Client: What surface does the binder cover on my target, a YhcH/YjgK/YiaL family protein from Aliivibrio?

The target sequence: MFIGKWSDDIQGADLHPVIIEIIQYVKEQTAQNTAVGNYPLPYDESVYFIVDDKTELQENRRSEIHHKYLDVQLLLEGSETFGYSEYPLISIEDDYLEEKDIAFSNDVKDEQFVTLVKGEFIIFNPKQPHRPLVAVNDRPAAVKKLIIKVNSALL

The starting 68-residue minibinder: NEKELKAYEEFLVTQFLQREDSKEPISKKIVKGLGDFAFDLVKENPNRTKNQMMEFLLAKYQELKKIF

Predicted complex (target, then binder):
């Protein structure tokens, strides 16, 4: 897991070189345009999206895992709390990993929380439990997010 | 281009699952049908909002429940 500021230079950060390259490419592509949509990356099976979304009370969010993709999640507008764990999910309640690269659970060992604001981003490794879109201070709010899906086969 | 559409379709279906599967279990056959529908929807309407896409997915889900 990695947390940083989008304005910072990430050259020499403790990240895989391909992740650094992709983030720099996306910074260049979005310097003048952050319109909602889906966008290509010049990397096999990797893409990024810009979406409008809403945070929800923690009780209305489930923790999730992915096997194929590493997620880079950037706040363009608003604030978001993320639940996460250093441990694998204790149990999987709903398993769609083969179908859609996702499984859900509320059974998360030693779950921790971090709040990000505009210009901050977080990277979740494949298989890492995370609970996105948790409301800050229990107040659901609008957010604008940039999400990069990095094919883990590139890493 | 189809790889990009596939990835966005997967994103949309996972958002639908996060919202709807907690209410009642959704079969894997229905998940596949939602994926096929979402792929075509994104291909035809690349600039629709996430919320508009969720409304279409919900309507399709009700249709698929009657079949499976």
């Amino acid at each position: 897991m990695f947390i940083g500021k989008w304005s910072d230079d990430i050259q020499g950060a403790d990240l895989h070189p391909v992740i650094i390259e992709i983030i720099q490419y996306v910074k260049e592509q979005t310097a003048q345009n952050t319109a909602v949509g889906n966008y290509p990356l010049p990397y096999d099976e990797s893409v990024y999206f810009i979406v409008d979304d809403k945070t929800e009370l923690q009780e209305n969010r489930r923790s999730e895992i992915h096997h194929k993709y590493l997620d880079v999640q950037l706040l363009l507008e608003g604030s978001e709390t993320f639940g996460y764990s250093e441990y694998p999910l204790i149990s999987i309640e709903d398993d769609y990993l083969e179908e859609k690269d996702i499984a859900f659970s509320n059974d998360v060992k030693d779950e921790q929380f971090v709040t990000l604001v505009k210009g901050e981003f977080i990277i979740f490794n494949p298989k890492q439990p995370h609970r996105p879109l948790v409301a800050v201070n229990d107040r659901p709010a609008a957010v604008k997010k940039l999400i990069i899906k990095v094919n883990s086969a590139l890493l | 281009n189809e790889k990009e559409l596939k990835a966005y379709e997967e994103f949309l279906v996972t958002q639908f699952l996060q919202r709807e599967d907690s209410k009642e279990p959704i079969s894997k056959k229905i998940v596949k049908g939602l994926g096929d529908f979402a792929f075509d929807l994104v291909k035809e309407n690349p600039n629709r909002t996430k919320n508009q896409m969720m409304e279409f997915l919900l309507a399709k889900y009700q249709e698929l429940k009657k079949i499976f």

Consultant: It covers a hydrophobic stretch of strands and the charged loops around it. The binder's first helix lies across target V47, F49, V51 and I147, then reaches target Y96, F104 and R62. Every structure and outcome here is computed, and none rests on measurement.

Client: Could the first step, E4I with D21S, boost affinity for the target?

Consultant: Yes, the predicted boost is large, and this variant becomes the baseline, the design to beat. Binder I4 keeps the glutamate's contacts with target P40 and V47 and adds N38 and Y39. Binder D21 pairs with target R62 but sits near the negative D94, whereas serine hydrogen-bonds to both. Better packing and less repulsion may each help, but the two substitutions cannot be credited separately.

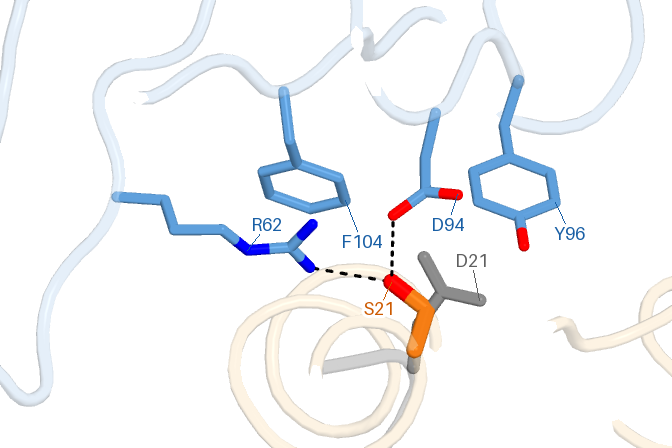
D21S with target R62, D94, Y96 and F104, showing the old side chain in gray, the new in orange and target residues in blue. Each close-up shows one of several predicted models, with close polar atoms joined by dashes; a bond that most other predictions lack is treated as absent in the text.

Client: Would swapping the baseline for the R19M variant improve our hit?

Consultant: No, the predicted change is lateral, so R19 stays. Methionine gives up the salt bridge to target E56 and finds no lasting partner, which suggests that this bridge contributes little.

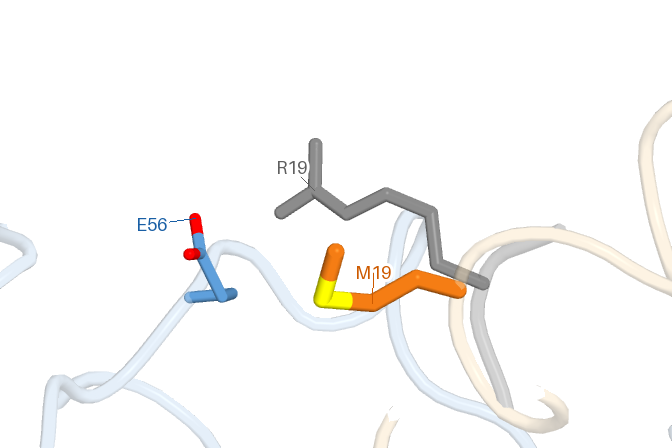
R19M beside target E56.

Client: Suppose someone swaps in F11I and Q18Y. Is that an upgrade?

Consultant: No, it is a large predicted downgrade, and neither is kept. Binder F11 rests on target F49, V51 and I147, while isoleucine reaches only F49 and K149. Binder Y18 gains a hydrogen bond to target R61 but loses part of glutamine's bonding with R62. Binder Y8 also slips off target F49. Either substitution could be responsible.

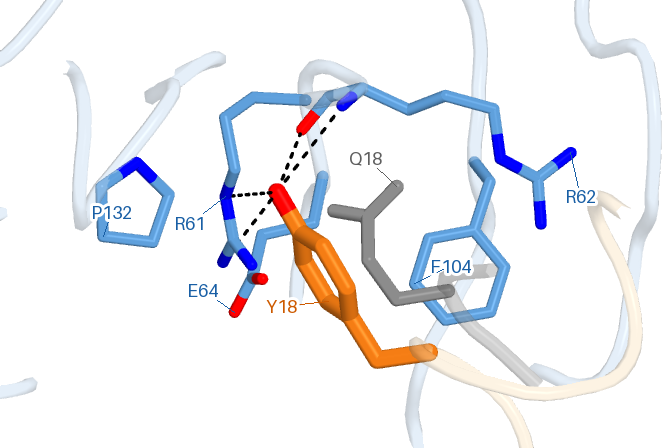
Q18Y among target R61, R62, E64, F104 and P132.

Client: Is the E9S variant a stronger binder?

Consultant: No, it is expected to bind about as well, and the baseline holds. The salt bridge from binder E9 to target K100 disappears, and serine makes no stable contact. Surface charge pairs often yield little because water competes for both partners, which may apply here.

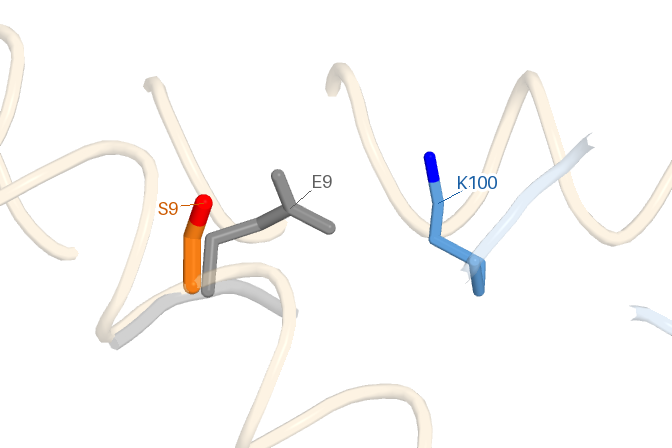
E9S beside target K100.

Client: In which direction does V13R shift affinity?

Consultant: Downward, and steeply, in the prediction, so V13 stays. The valine lies against target K100, while the arginine variant cannot be placed reliably on the target. A long, positive side chain beside that lysine plausibly brings crowding and repulsion.

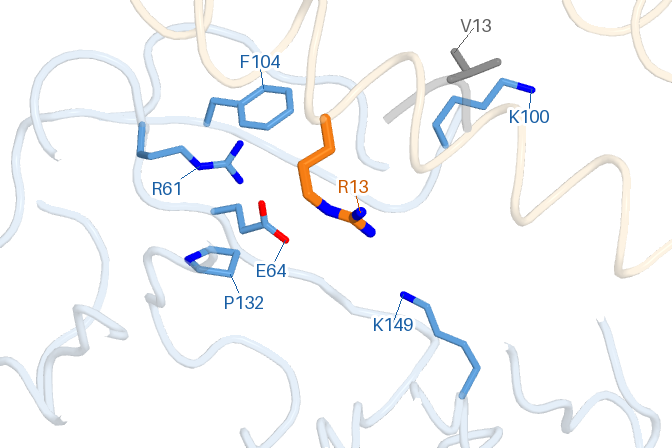
V13R laid onto the earlier design's pose, with target R61, E64, K100, F104 and K149.

Client: Could K28T boost binding?

Consultant: No, predicted binding stays level, and K28 remains. Threonine on the binder's second helix still touches target E99, without lysine's salt bridge to it. That charge pair appears dispensable.

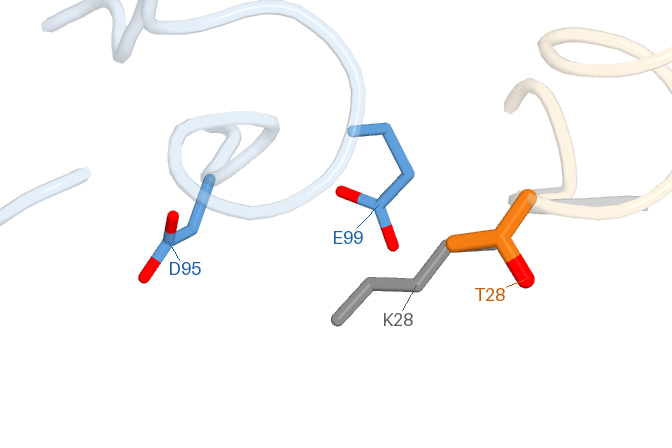
K28T near target D95 and E99.

Client: Would replacing the baseline with Y8R be an improvement?

Consultant: No, it is modelled as a sideways step, so Y8 stays. Arginine lies against target N38 and F49 as tyrosine does, and adds a hydrogen bond to N38. Its long chain and flat tip can probably stand in for the ring.

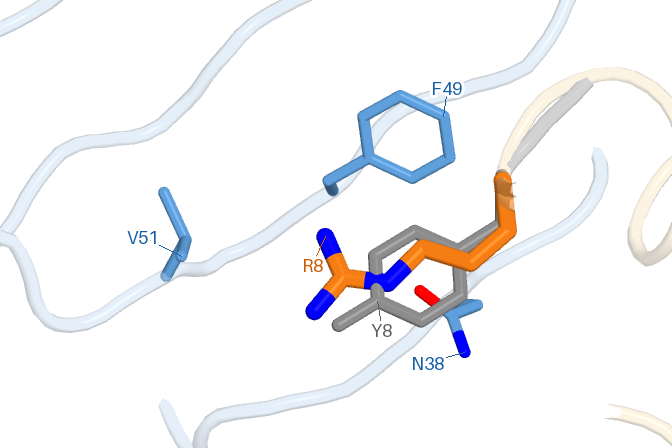
Y8R with target N38, F49 and V51.

Client: Suppose R19I goes in. Would that be an upgrade?

Consultant: No, the prediction is more of a wash, and the baseline is unchanged. Like methionine, isoleucine drops the bridge to target E56 and puts nothing in its place. Hydrophobic side chains here seem to have nothing to grip.

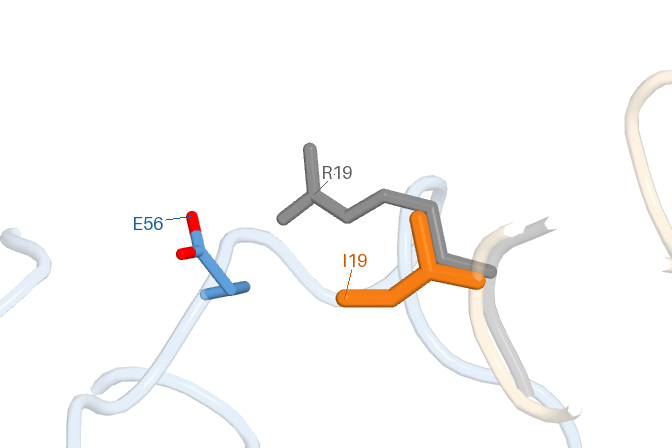
R19I beside target E56.

Client: Is the variant with A7W and L17V a stronger binder?

Consultant: No, it is predicted to be much weaker, and both are set aside. Binder A7 touches only target V47, while tryptophan also reaches E45, F49 and Y69. Binder V17 still meets target Y96 and F104 but lacks leucine's backbone hydrogen bond to R62, and binder Q18 loses bonds to that arginine too. The bulky ring may displace the helix, or the shorter valine may seat it poorly.

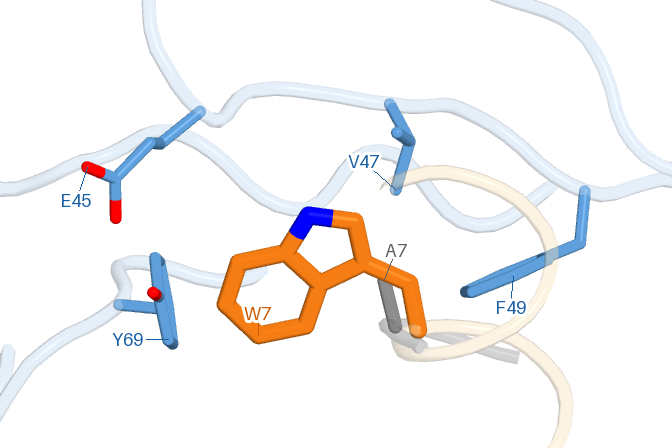
A7W with target E45, V47, F49 and Y69.

Client: Which way does Q18R move affinity?

Consultant: Neither way; computed affinity is about unchanged, and Q18 stays. Arginine keeps contact with target F104 and forms a salt bridge with E64, but it gives up the hydrogen bonds to R62 and sits near the positive R61. The gains and losses probably cancel.

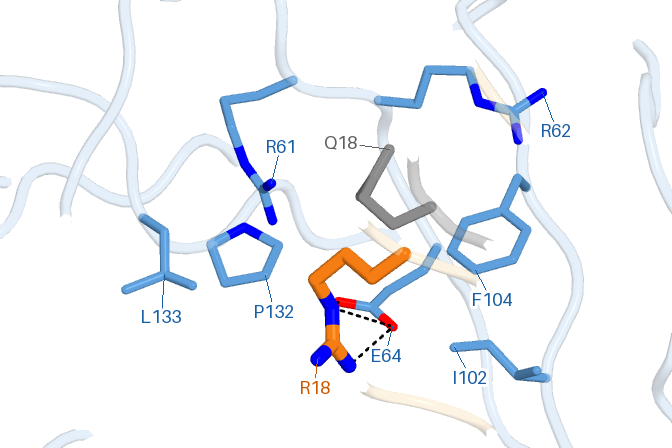
Q18R among target R61, R62, E64 and F104.

Client: Could A7V strengthen the binder's hold?

Consultant: Yes, predicted binding improves, and A7V joins the baseline. Valine keeps alanine's contact with target V47 and extends to Y69 and K149. A modest increase in size may fill space in this setting, although contacts elsewhere shift too: binder Q18 gains a hydrogen bond to target E64, and binder F11 leaves target V51.

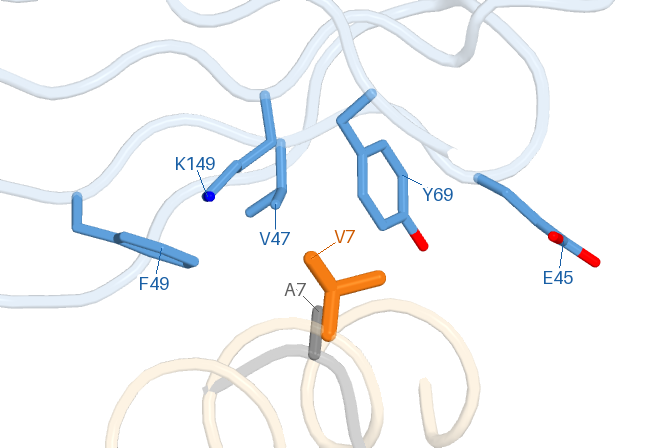
A7V with target E45, V47, F49, Y69 and K149.

Client: Would moving to I4Y with L17Q improve our hit?

Consultant: No, that is a major predicted setback, and neither carries forward. In the baseline, binder I4 covers target P40 and V47, and binder L17 covers target Y96 and F104. The variant has no trustworthy modelled position, so its contacts are unknown. A polar glutamine may suit those aromatic rings poorly, or tyrosine may be too large at binder position 4.

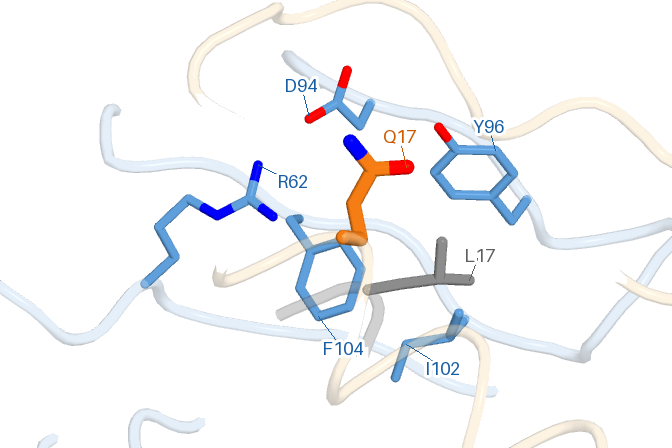
L17Q laid onto the earlier design's pose, with target R62, D94, Y96, I102 and F104.

Client: Suppose someone introduces I26E. Is that an upgrade?

Consultant: No, a predicted downgrade, so I26 stays. This binder loop residue bonds to target Y96 through its backbone with either side chain. Elsewhere, binder S21 loses its hydrogen bond to target D94, and binder Q18 loses bonds to target R62 and E64. Added negative charge near an acidic target loop may unsettle that network.

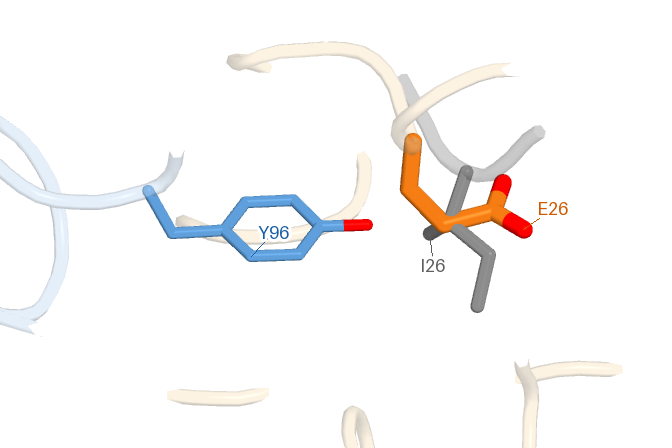
I26E beside target Y96.

Client: Is the L12F variant a stronger binder?

Consultant: Yes, it is predicted to be stronger, and it becomes the baseline. Binder L12 has no persistent target contact, whereas phenylalanine reaches target F49. Binder Y8 also gains contact with target V47 and a hydrogen bond to the N38 backbone. Aromatic packing around F49 seems to outweigh the losses, which include binder K3's salt bridge to target D44.

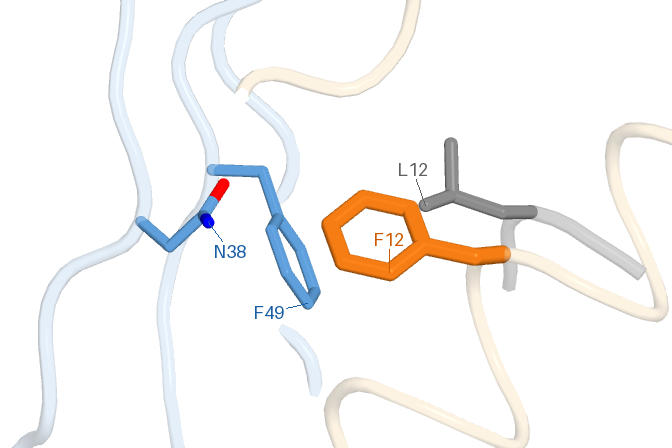
L12F with target N38 and F49.

Client: In which direction does E10W take affinity?

Consultant: Neither; expected affinity holds steady, and E10 remains. Glutamate pairs with target K68 but lies near the negative D101. Tryptophan touches target H66, Y69, K100 and K149 and hydrogen-bonds to the backbone of K100 and D101. Binder R19 meanwhile loses links to target D53 and K54, but the contacts do not clearly explain why so much new packing earns nothing.

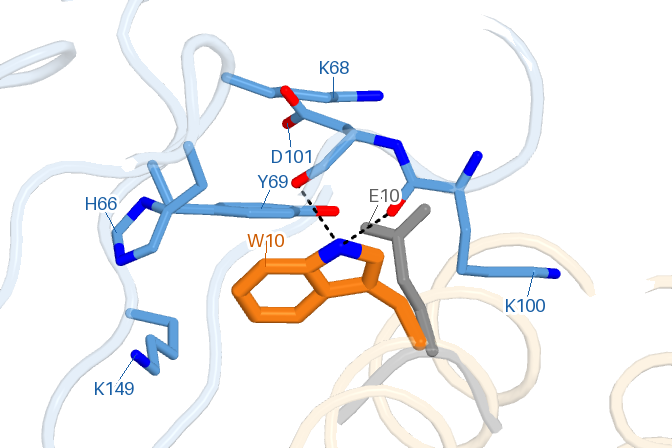
E10W among target H66, K68, Y69, K100, D101 and K149.

Client: Could F11L boost affinity?

Consultant: No, it sharply reduces predicted binding, so F11 stays. Leucine leaves target F49, V51 and I147 and touches only K149. Binder Y8 and F12 also come off target F49, and binder V7 off target Y69. This step isolates position 11, and it suggests that the ring seats its neighbors as well as itself.

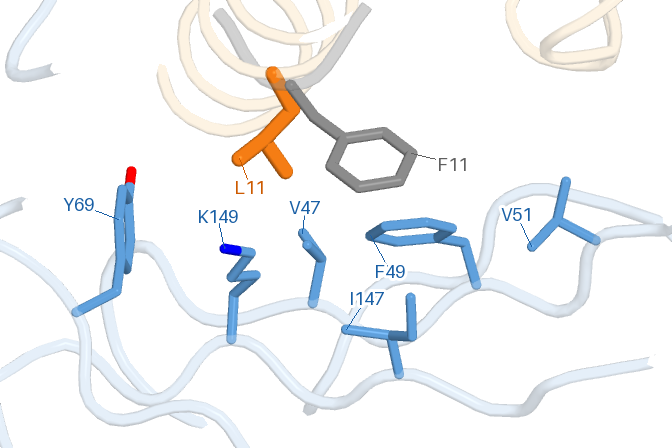
F11L with target V47, F49, V51, Y69, I147 and K149.

Client: Would trading the baseline for V7A be an improvement?

Consultant: No, the computed change is lateral, and V7 is retained. Alanine keeps target V47 but loses E45 and Y69, while binder K3 regains target D44 and binder I4 regains target P40. Valine's earlier advantage apparently depends on context and fades with binder F12 present.

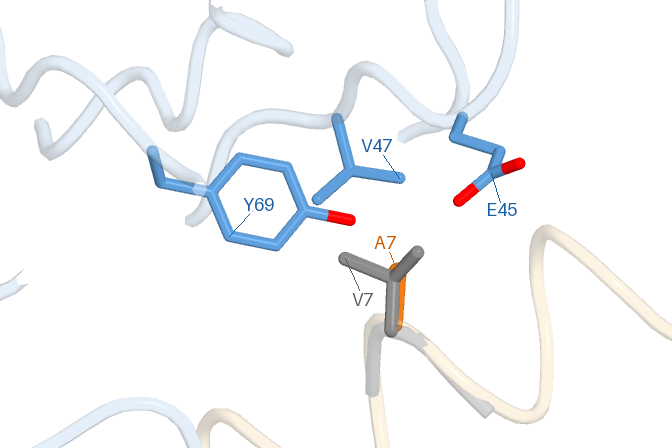
V7A with target E45, V47 and Y69.

Client: Suppose E9S goes into this baseline. Would that be an upgrade?

Consultant: No, it is again a predicted wash, and E9 stays. Serine forfeits the salt bridge to target K100, while binder L17 regains a backbone hydrogen bond to target R62. The same outcome in two backgrounds supports the view that the bridge is optional.

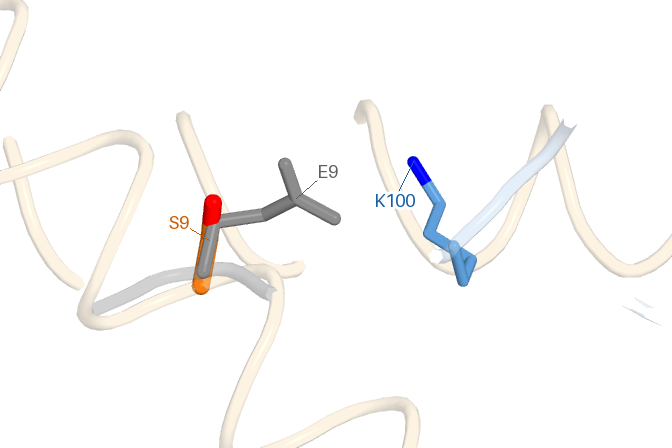
E9S next to target K100.

Client: Which design ranks best overall?

Consultant: The one carrying E4I, A7V, L12F and D21S. It is predicted to bind far better than the start, and its interface is modelled with confidence.

Its sequence: NEKILKVYEEFFVTQFLQRESSKEPISKKIVKGLGDFAFDLVKENPNRTKNQMMEFLLAKYQELKKIF

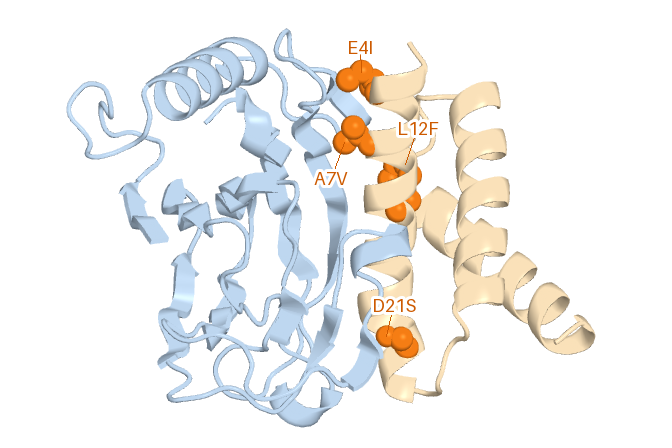
The whole final complex, with the target in pale blue, the binder in pale orange and the side chains that differ from the start as orange spheres.

Client: What does this target want from a binder?

Consultant: The predictions favor a helix with aromatic side chains gathered around target F49. Binder position 11 needs its phenylalanine, which also reaches target V51 and I147. Another phenylalanine at 12 helps, and position 8 accepts tyrosine or arginine. Beside target V47, alanine or valine suits binder position 7.

They also favor isoleucine at binder position 4 together with serine at 21, the latter placing a small, neutral hydrogen-bonding group near target R62 and D94. Leucine at binder 17, against target Y96 and F104, looks worth keeping, though the evidence comes only from paired substitutions. Position 18 takes glutamine or arginine, and the salt bridges from binder 9, 19 and 28 each appear expendable.

The predictions argue against leucine at binder 11, arginine at 13 and glutamate at 26, and against the pairs F11I with Q18Y, A7W with L17V, and I4Y with L17Q. Extra bulk and extra contacts do not reliably raise predicted affinity, so the priority is hydrophobic side chains that fit and leave the packing on target F49 intact.